# A two-helix minibinder against a Sneathia PRD domain

The target is a PRD domain-containing protein from Sneathia, and the sequence used here may represent just one domain of it.

Target sequence: MEQLLERLEIMRNANILSQNNMEKVISMIHLLKNDYNIQMTEENSGILVTHVAMYLGRKDTSNVDSLDEDSLKEIRESKYYDLSENILEKIEKNILGNIKKNERNFILLHIINMLDIINK

The starting binder has 69 residues: MSEEEEEELEEELEEELEEIRREMLKALDKVEKAAAERGYDEEIVESTKDGIELDAREMAIQLFRRYRR

A model of the two together, with the target as the first chain:
């Protein structure tokens, strides 16, 4: 937790993360703890947190294409697919709002990766 | 696809890749400057920069995928 918060402070003070978007990322961290008993850490979630923070700064772009078929297959075949989809739906509803389909799959893959790291 | 159409697509790809690279470098530079002004844990500073680089790499990979279609 503390190292993730330091990462967010670095990004905030570098002016690549707005205060409003930093609060959204912090809300996501609390949501995972409160609703799923998942403790996000620098080790399991540094990449996820950074991706979401960068996404929030560019969320109006249409540059991101769909994931390749191998990545889509990895998502569909993950034993964490159902849980990760549930988590992402909660994040969308309460924090991020509607996420474009291509970006949604990127975030989903990063959630799956976090869960893989936690449950090693 | 004609030779002219292929050449135009390559130019568009190069411009978009350069923009991704430029935005990544701006973010990295901003992190370096913020870290020089404050006493952050150096390990966290480096891992933050690694995350920014990975995000840019992911965007570039998807851009190449669009080009290969």
């Amino acid at each position: 937790m503390e190292q993730l918060l330091e990462r967010l402070e670095i990004m905030r003070n570098a002016n690549i993360l707005s205060q409003n978007n930093m609060e959204k990322v912090i809300s996501m961290i609390h949501l995972l703890k409160n609703d799923y008993n998942i403790q996000m850490t620098e080790e399991n979630s540094g990449i996820l947190v950074t991706h979401v923070a960068m996404y929030l700064g560019r969320k109006d772009t249409s540059n991101v294409d769909s994931l390749d078929e191998d990545s889509l297959k990895e998502i569909r075949e993950s034993k964490y697919y159902d849980l990760s989809e549930n988590i992402l739906e909660k994040i969308e509803k309460n924090i991020l709002g509607n996420i474009k389909k291509n970006e949604r799959n990127f975030i989903l893959l990063h959630i799956i990766n976090m869960l893989d790291i936690i449950n090693k | 696809m004609s030779e002219e159409e292929e050449e135009e697509l390559e130019e568009e790809l190069e411009e978009e890749l350069e923009e991704i690279r430029r935005e990544m470098l701006k973010a990295l530079d901003k992190v370096e400057k913020a870290a020089a002004e404050r006493g952050y844990d150096e390990e966290i500073v480096e891992s933050t920069k690694d995350g920014i680089e990975l995000d840019a790499r992911e965007m570039a990979i998807q851009l190449f995928r669009r080009y290969r279609r």

The site spans several helices and loops of the target. At one end, Ile10, Ala14 and Ile16 lie among the charged Glu6, Arg7 and Glu42. The middle presents Ile47, Thr50, His51, Met54 and Arg58, and the far end includes Phe106 and a loop carrying Val64, Leu67 and Asp68.

All structures and outcomes described here come from computation, and none has been measured. Each variant carries several replacements in the binder and is compared with the incumbent, the best design up to that point.

## Ile44Met/Gly51Trp/Arg69Gln

On the binder's second helix, Ile44 lies against target Gln3, Glu6, Arg7, Ile10 and Glu42, while Gly51 only grazes target Arg7 and Thr50. The terminal Arg69 has no stable partner. The combination is predicted to be helpful and becomes the incumbent.

Trp51 covers target Arg7, Gly46, Ile47 and Thr50 and hydrogen-bonds to target Glu42, plausibly filling space that glycine leaves empty. Gln69 hydrogen-bonds to the backbone of target Glu69, and Met44 retains target Glu6 and Arg7. Binder Glu23 also gains a salt bridge to target Arg58. No single replacement can be credited.

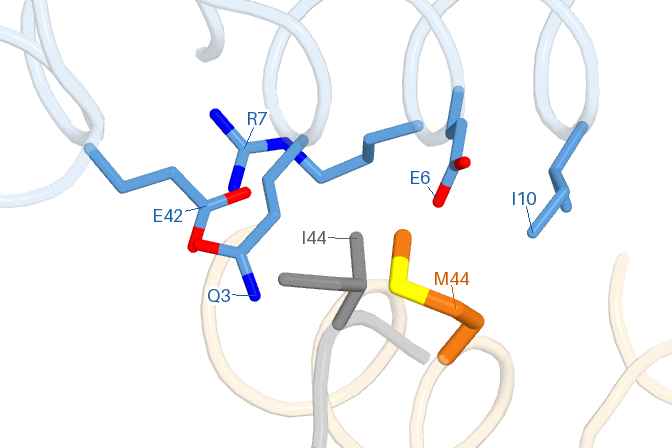
Ile44Met beside target Glu6, Arg7 and Ile10, with the old side chain gray, the new one orange and target residues blue. Only one of the repeated predictions is pictured each time, with dashes for its possible hydrogen bonds; a bond that most other predictions lack is treated as absent in the text.

## Glu23Ile/Tyr40Arg/Ser47Thr/Gln62Tyr

Binder Glu23 pairs with target Arg58, Tyr40 contacts target Ile10 and Asn13, and Ser47 brushes target Arg7. Gln62 rests on target Leu67 and Phe106 and hydrogen-bonds to Ser71. These replacements are predicted to be very harmful.

The binder shifts position. Tyr62 reaches target Leu109 but loses the hydrogen bond, Ile23 cannot form a salt bridge, and Arg40 makes only glancing contact. The added hydrophobic contact apparently cannot offset these losses.

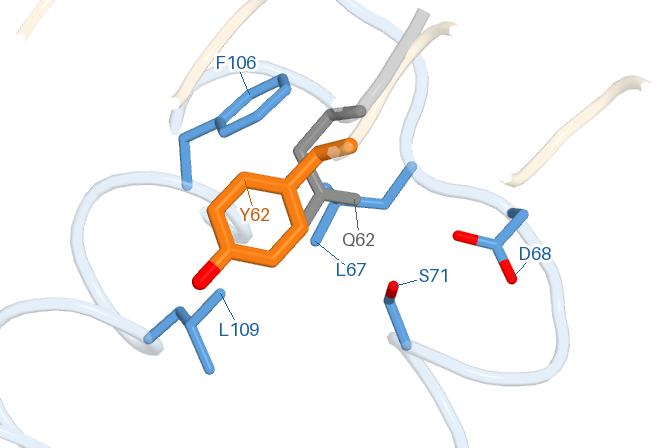
Gln62Tyr with target Leu67, Ser71, Phe106 and Leu109.

## Thr48Trp/Trp51Gln/Gln62Leu/Arg65Met

Binder Thr48 and Trp51 both touch target Arg7, Gln62 bonds to target Ser71, and Arg65 lies against target Asp68. The variant is predicted to be very harmful, and no reliable binding arrangement emerges. Tryptophan may be too bulky at position 48, and leucine cannot keep the hydrogen bond, but neither explanation can be checked.

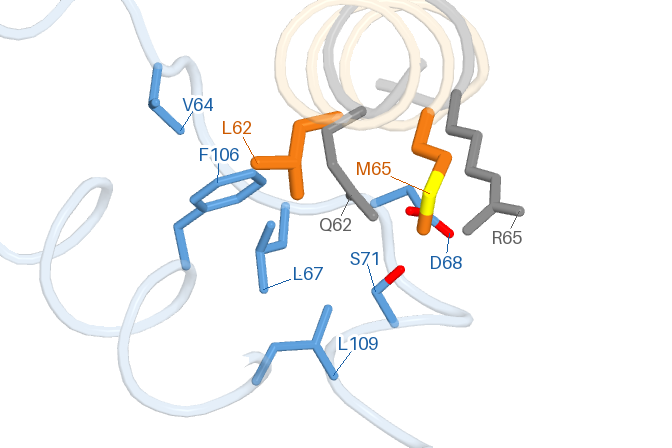
Gln62Leu/Arg65Met overlaid on the incumbent's pose, near target Leu67, Asp68 and Ser71.

## Glu19Lys/Ile20Ala/Glu23Lys/Leu63Val

Binder Glu19 and Ile20 have no steady partners, Glu23 contacts target Met54 and Arg58, and Leu63 touches target Asp65. This set is predicted to be strongly harmful. Val63 keeps its contact, but Lys23 leaves the arginine and merely skims target Ser62. Reversing the charge of a salt-bridge partner is the likeliest cause.

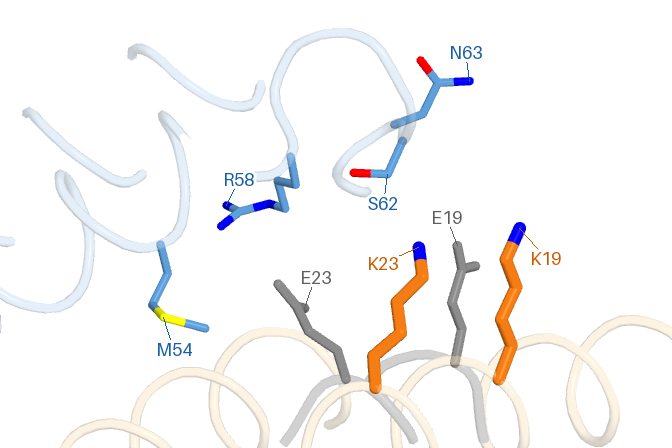
Glu19Lys/Glu23Lys with target Met54, Arg58 and Ser62.

## Glu19Phe/Asp55Arg/Met59Asp

Binder Asp55 hydrogen-bonds to target His51, and Met59 nestles among target His51, Arg58 and Phe106. Glu19 is free of the interface. The change is predicted to be very harmful and leaves the binder without a dependable placement. Arg55 would bring positive charge near target Arg58, while Asp59 would put a carboxylate where a nonpolar chain fits.

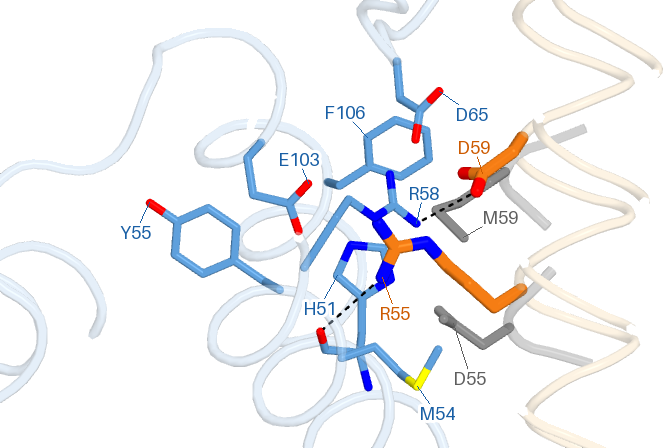
Asp55Arg/Met59Asp with target His51, Arg58 and Phe106.

## Met44His/Glu58Arg/Gln69Tyr

Binder Met44 leans on target Glu6 and Arg7, Glu58 grazes target Ile47 and Phe106, and Gln69 engages target Asp68 and Glu69. Together the replacements are predicted to be harmful. His44 trades packing for a hydrogen bond to target Glu6, Arg58 of the binder stays marginal, and Tyr69 disengages. Looser contact at both ends of the helix may explain the decline.

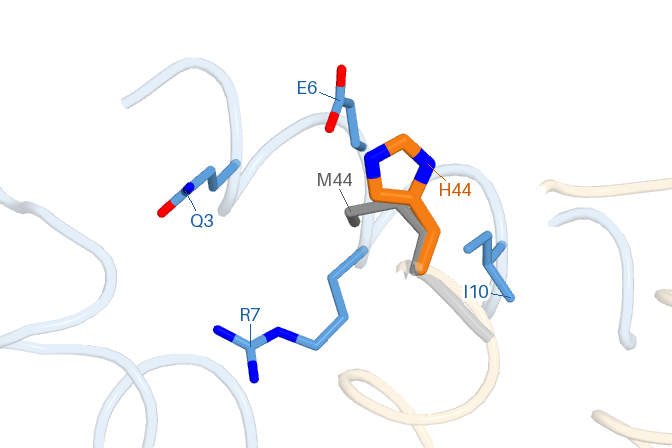
Met44His with target Gln3, Glu6, Arg7 and Ile10.

## Glu19Ala/Arg38His/Glu42Pro/Trp51Asp

Binder Glu19 and Glu42 make no lasting contact, Arg38 touches target Asn13, and Trp51 spans the patch from target Arg7 to Thr50. The variant is predicted to be harmless but no better, so the incumbent stays.

His38 still meets target Asn13. Asp51 keeps contact with target Ile47 and Thr50 and forms a salt bridge to Arg7, although it lies near the like charge of target Glu42. An ion pair can apparently stand in for the large ring.

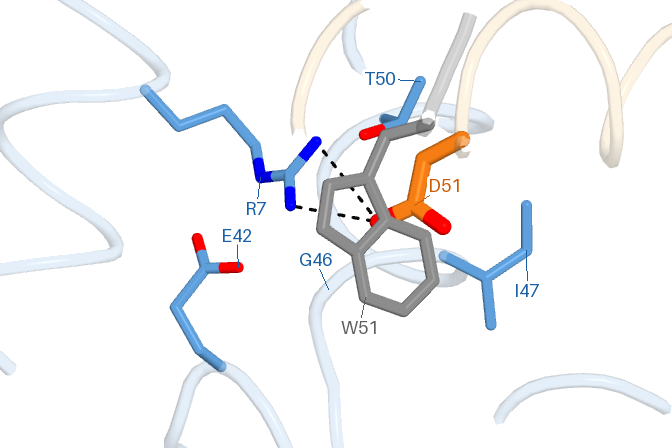
Trp51Asp with target Arg7, Glu42, Ile47 and Thr50.

## Leu54Ile/Met59Phe/Arg66Lys

Binder Leu54 sits on target Ile47, Met59 among target His51, Arg58 and Phe106, and Arg66 along target Asp65 and Ser66. Though conservative, the replacements are predicted to be very harmful.

Ile54 hardly reaches its partner, Phe59 keeps only target Arg58, and Lys66 moves to target Val64. Binder Glu23 loses its salt bridge. The central surface seems to need the right shape as well as hydrophobicity.

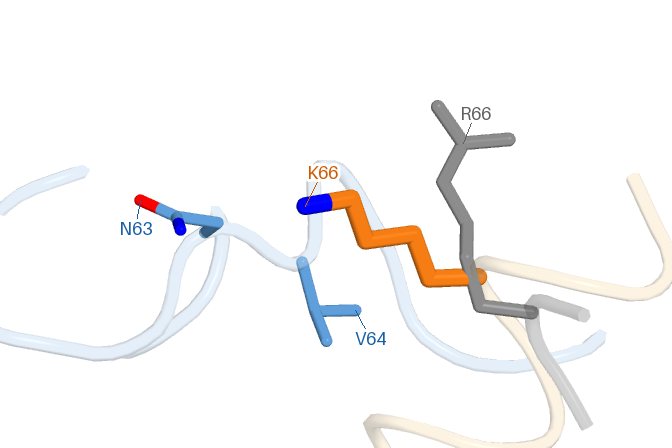
Arg66Lys near target Asn63 and Val64, with the old binder overlaid on the new pose.

## Val31Arg/Arg65Lys/Arg66Gln

Binder Val31 lightly contacts target Ile10, Ala14 and Ile16, while Arg65 and Arg66 line the target loop from Asp65 to Asp68. This variant is predicted to be severely harmful, with no trustworthy complex. A long, charged side chain at position 31 probably suits its nonpolar surroundings poorly.

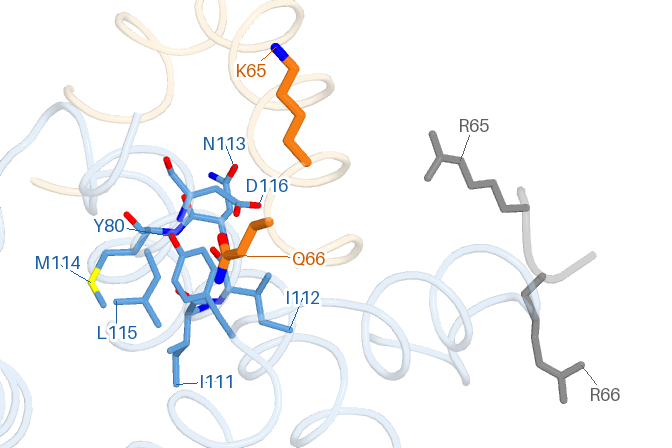
Arg65Lys/Arg66Gln overlaid on the incumbent's pose, with target Tyr80 and Ile111 through Asp116 drawn.

## Leu54Met/Asp55Gln/Gln69Lys

Binder Leu54 contacts target Ile47, Asp55 bonds to target His51, and Gln69 bonds to the backbone of target Glu69. The trio is predicted to be very harmful. Met54 of the binder preserves its contact, but Gln55 touches the histidine without bonding and Lys69 lets go. Binder Met59 also leaves target Phe106. The lost hydrogen bonds offer a reasonable explanation.

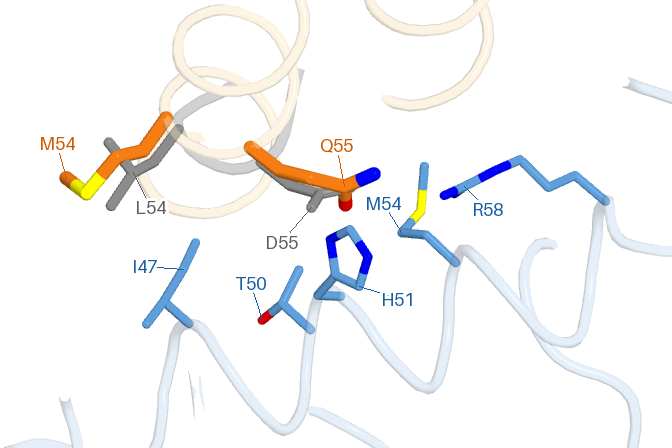
Leu54Met/Asp55Gln with target Ile47, His51 and Met54.

## Tyr40Phe/Trp51Asp/Gln62His/Arg66Leu

Binder Tyr40 touches target Ile10 and bonds to Asn13, and Trp51 covers target Arg7, Ile47 and Thr50. Gln62 bonds to target Ser71, and Arg66 follows target Asp65 and Ser66. The set is predicted to be helpful, and all four replacements pass into the new incumbent.

Phe40 lies across target Glu9, Ile10 and Asn13, while binder Arg38 takes over the hydrogen bond to that asparagine. Asp51 again pairs with target Arg7. His62 preserves both the packing and the hydrogen bond of glutamine, and Leu66 settles on target Val64 and Asp68. Since Asp51 brought no net gain in its earlier combination, the benefit may come from its companions or from their joint effect.

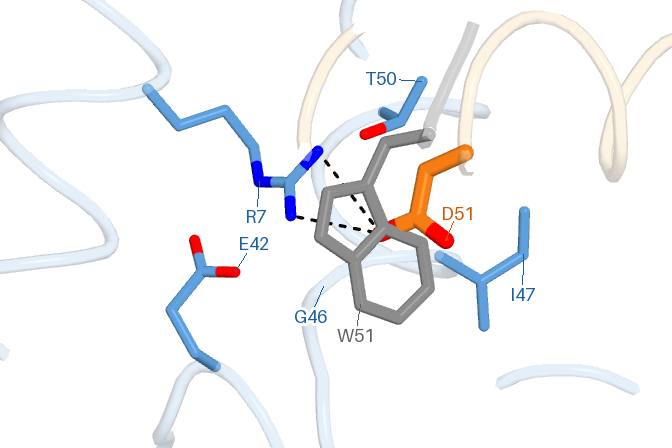
Trp51Asp among target Arg7, Glu42, Gly46, Ile47 and Thr50.

## Ala27Gly/Val45Ile/Ser47Tyr/Gln69Lys

Binder Ala27 fits against target Ile16 and Met54, and Val45 grazes target Ile10. Ser47 now hydrogen-bonds to target Arg7 and Glu42, and Gln69 holds the target backbone at Glu69. The replacements are predicted to be very harmful, and the binder's position becomes uncertain. Tyrosine may crowd the serine's polar niche, and glycine may weaken the first helix.

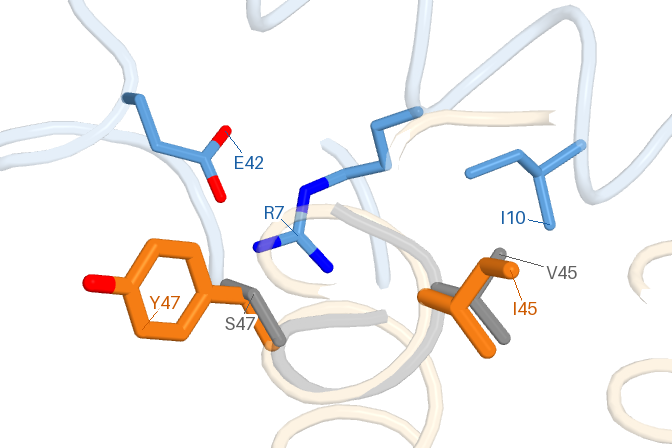
Val45Ile/Ser47Tyr with target Arg7, Ile10 and Glu42.

## Glu23Arg/Asp41Tyr/Ser47Gln/Leu66Phe

Binder Glu23 pairs with target Arg58, Asp41 makes a backbone hydrogen bond to target Glu6, Ser47 links target Arg7 and Glu42, and Leu66 covers target Val64. The variant is predicted to be highly harmful and yields no credible arrangement. Placing Arg23 opposite the target's arginine is one probable cause.

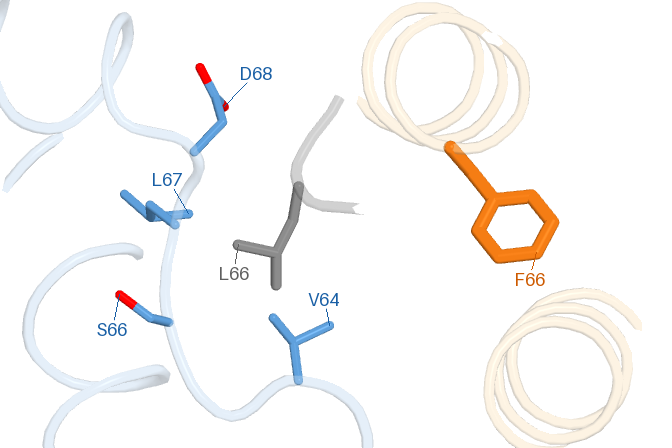
Leu66Phe overlaid on the incumbent's pose, near target Val64 and Asp68.

## Ala34Gly/Phe40Val/Asp55Glu

Binder Ala34 meets target Ala14, Phe40 covers target Glu9, Ile10 and Asn13, and Asp55 bonds to target His51. These changes are predicted to be very harmful.

Gly34 loses contact, and Val40 retains only target Ile10. Glu55 keeps the histidine bond and gains a salt bridge to target Arg58, but binder Glu23 loses its own. The ion pair thus changes hands while the packing shrinks, which probably accounts for the result.

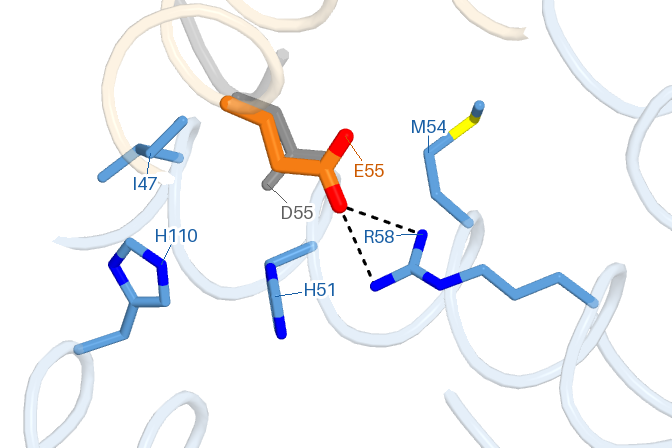
Asp55Glu with target His51, Met54 and Arg58.

## Glu16Lys/Ser47Thr/Ile52Glu/Leu54Val

Binder Glu16 touches target Asn63, Ser47 bonds to target Arg7 and Glu42, Ile52 skims target Ile16 and Thr50, and Leu54 rests on target Ile47. The combination is predicted to be very harmful, with no well-defined pose. Glu52 may introduce charge into a nonpolar spot, and threonine and valine are poorer helix formers than leucine.

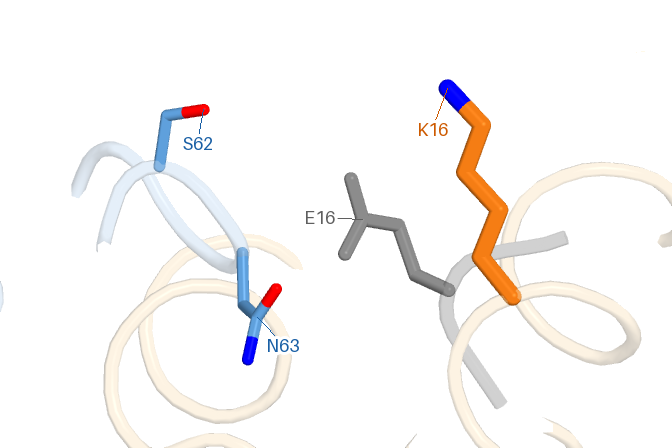
Glu16Lys overlaid on the incumbent's pose, beside target Ser62 and Asn63.

## Glu19Ser/Val31Leu/Thr48Glu/Gln69Arg

Binder Glu19 has no partner, Val31 lies near target Ile10, Thr48 contacts target Arg7 and Met11, and Gln69 engages target Asp68 and Glu69. The variant is predicted to be strongly harmful and cannot be placed with confidence. Burying a carboxylate beside target Met11 could be costly, although the cause remains unresolved.

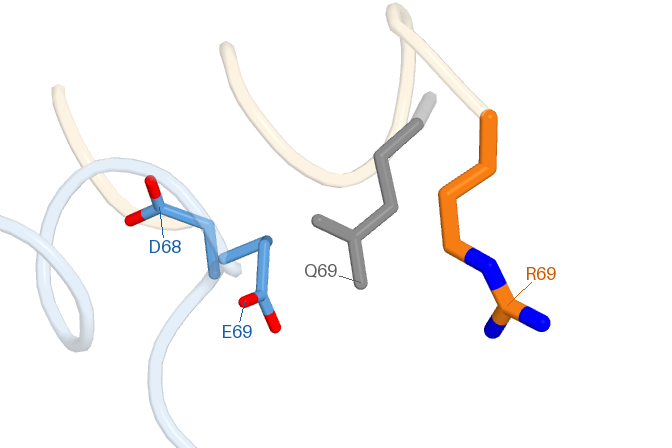
Gln69Arg overlaid on the incumbent's pose, beside target Asp68 and Glu69.

## Glu16Arg/Glu23Leu/Asp55Leu/Glu58Asp

Binder Glu16 touches target Asn63, Glu23 and Asp55 hold target Arg58 and His51 respectively, and Glu58 grazes target Phe106. The replacements are predicted to be harmful.

Arg16 gains a salt bridge to target Asp65, and Leu55 lies on target Ile47, Thr50 and His51. However, Leu23 and Asp58 make no steady contact. The gains seem insufficient to replace the central polar pairs.

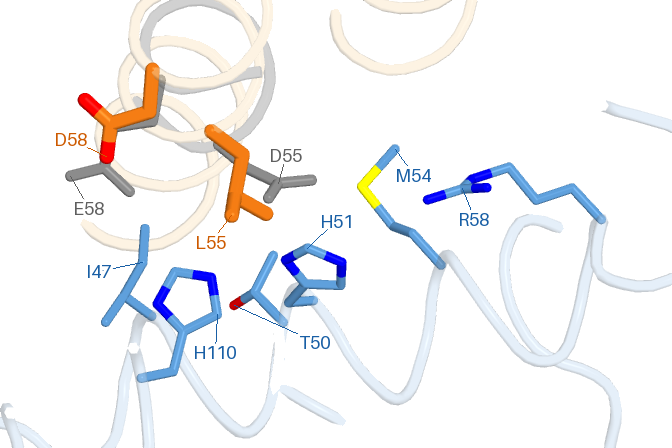
Asp55Leu/Glu58Asp with target Ile47, Thr50 and His51.

## Met44Ile/Thr48Leu/Asp55Thr/Glu58Asp

Binder Met44 contacts target Gln3, Glu6, Arg7 and Glu42, and Thr48 touches target Arg7 and Met11. Asp55 bonds to target His51, while Glu58 is peripheral. This set is predicted to be harmful.

Ile44 and Leu48 both reach target Ile10, but Thr55 abandons the histidine and binder Ser47 loses its bond to target Glu42. Asp58 remains marginal. Again, extra nonpolar contact appears not to repay lost hydrogen bonds.

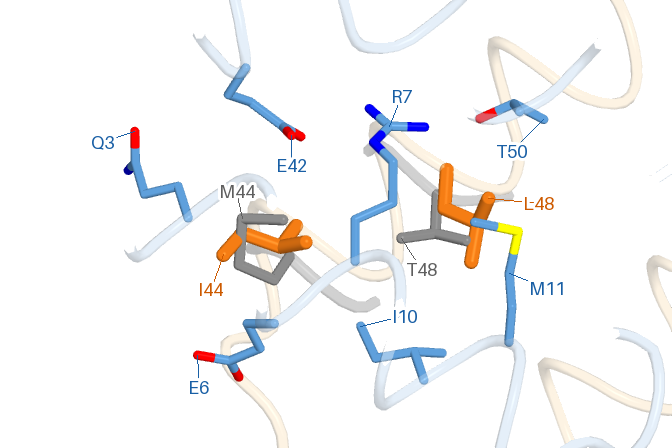
Met44Ile/Thr48Leu with target Arg7, Ile10, Met11 and Glu42.

## The resulting design

The best design overall carries Tyr40Phe/Ile44Met/Gly51Asp/Gln62His/Arg66Leu/Arg69Gln relative to the start. It is predicted to be a large improvement, and its interface is modelled with confidence.

Final sequence: MSEEEEEELEEELEEELEEIRREMLKALDKVEKAAAERGFDEEMVESTKDDIELDAREMAIHLFRLYRQ

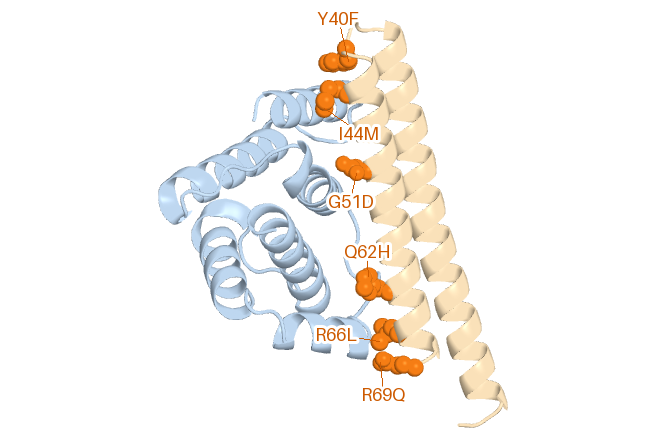
The whole final complex, with the target pale blue, the binder pale orange and side chains that differ from the start as orange spheres.

## What the target wants from a binder

Because the replacements come in groups, preferences at single positions are inferences. In the middle of the site, the predictions favor binder Glu23 opposite target Arg58 and Asp55 against target His51. Every variant that replaces either fares worse. Binder Leu54 and Met59 supply the neighboring contacts with target Ile47 and Phe106.

Around target Arg7, the predictions favor a small hydrogen-bonding serine at binder position 47, flanked by Met44 and Thr48. Position 51 accepts either tryptophan for coverage or aspartate for a salt bridge. Binder Ala27 and Ala34, with an aromatic ring at position 40, suit the target surface formed by Ile10, Ala14 and Ile16.

At the far end, binder position 62 appears to need a side chain that both packs against target Leu67 and Phe106 and bonds to Ser71, as histidine and glutamine do. Binder Leu66 and Gln69 complete the contact with the target loop.

The predictions argue against positive charge at binder positions 23 and 55, charged residues at 31, 48, 52 and 59, larger side chains at 47, and glycine in place of the contacting alanines. They also disfavor giving up an established hydrogen bond or salt bridge merely to add hydrophobic surface.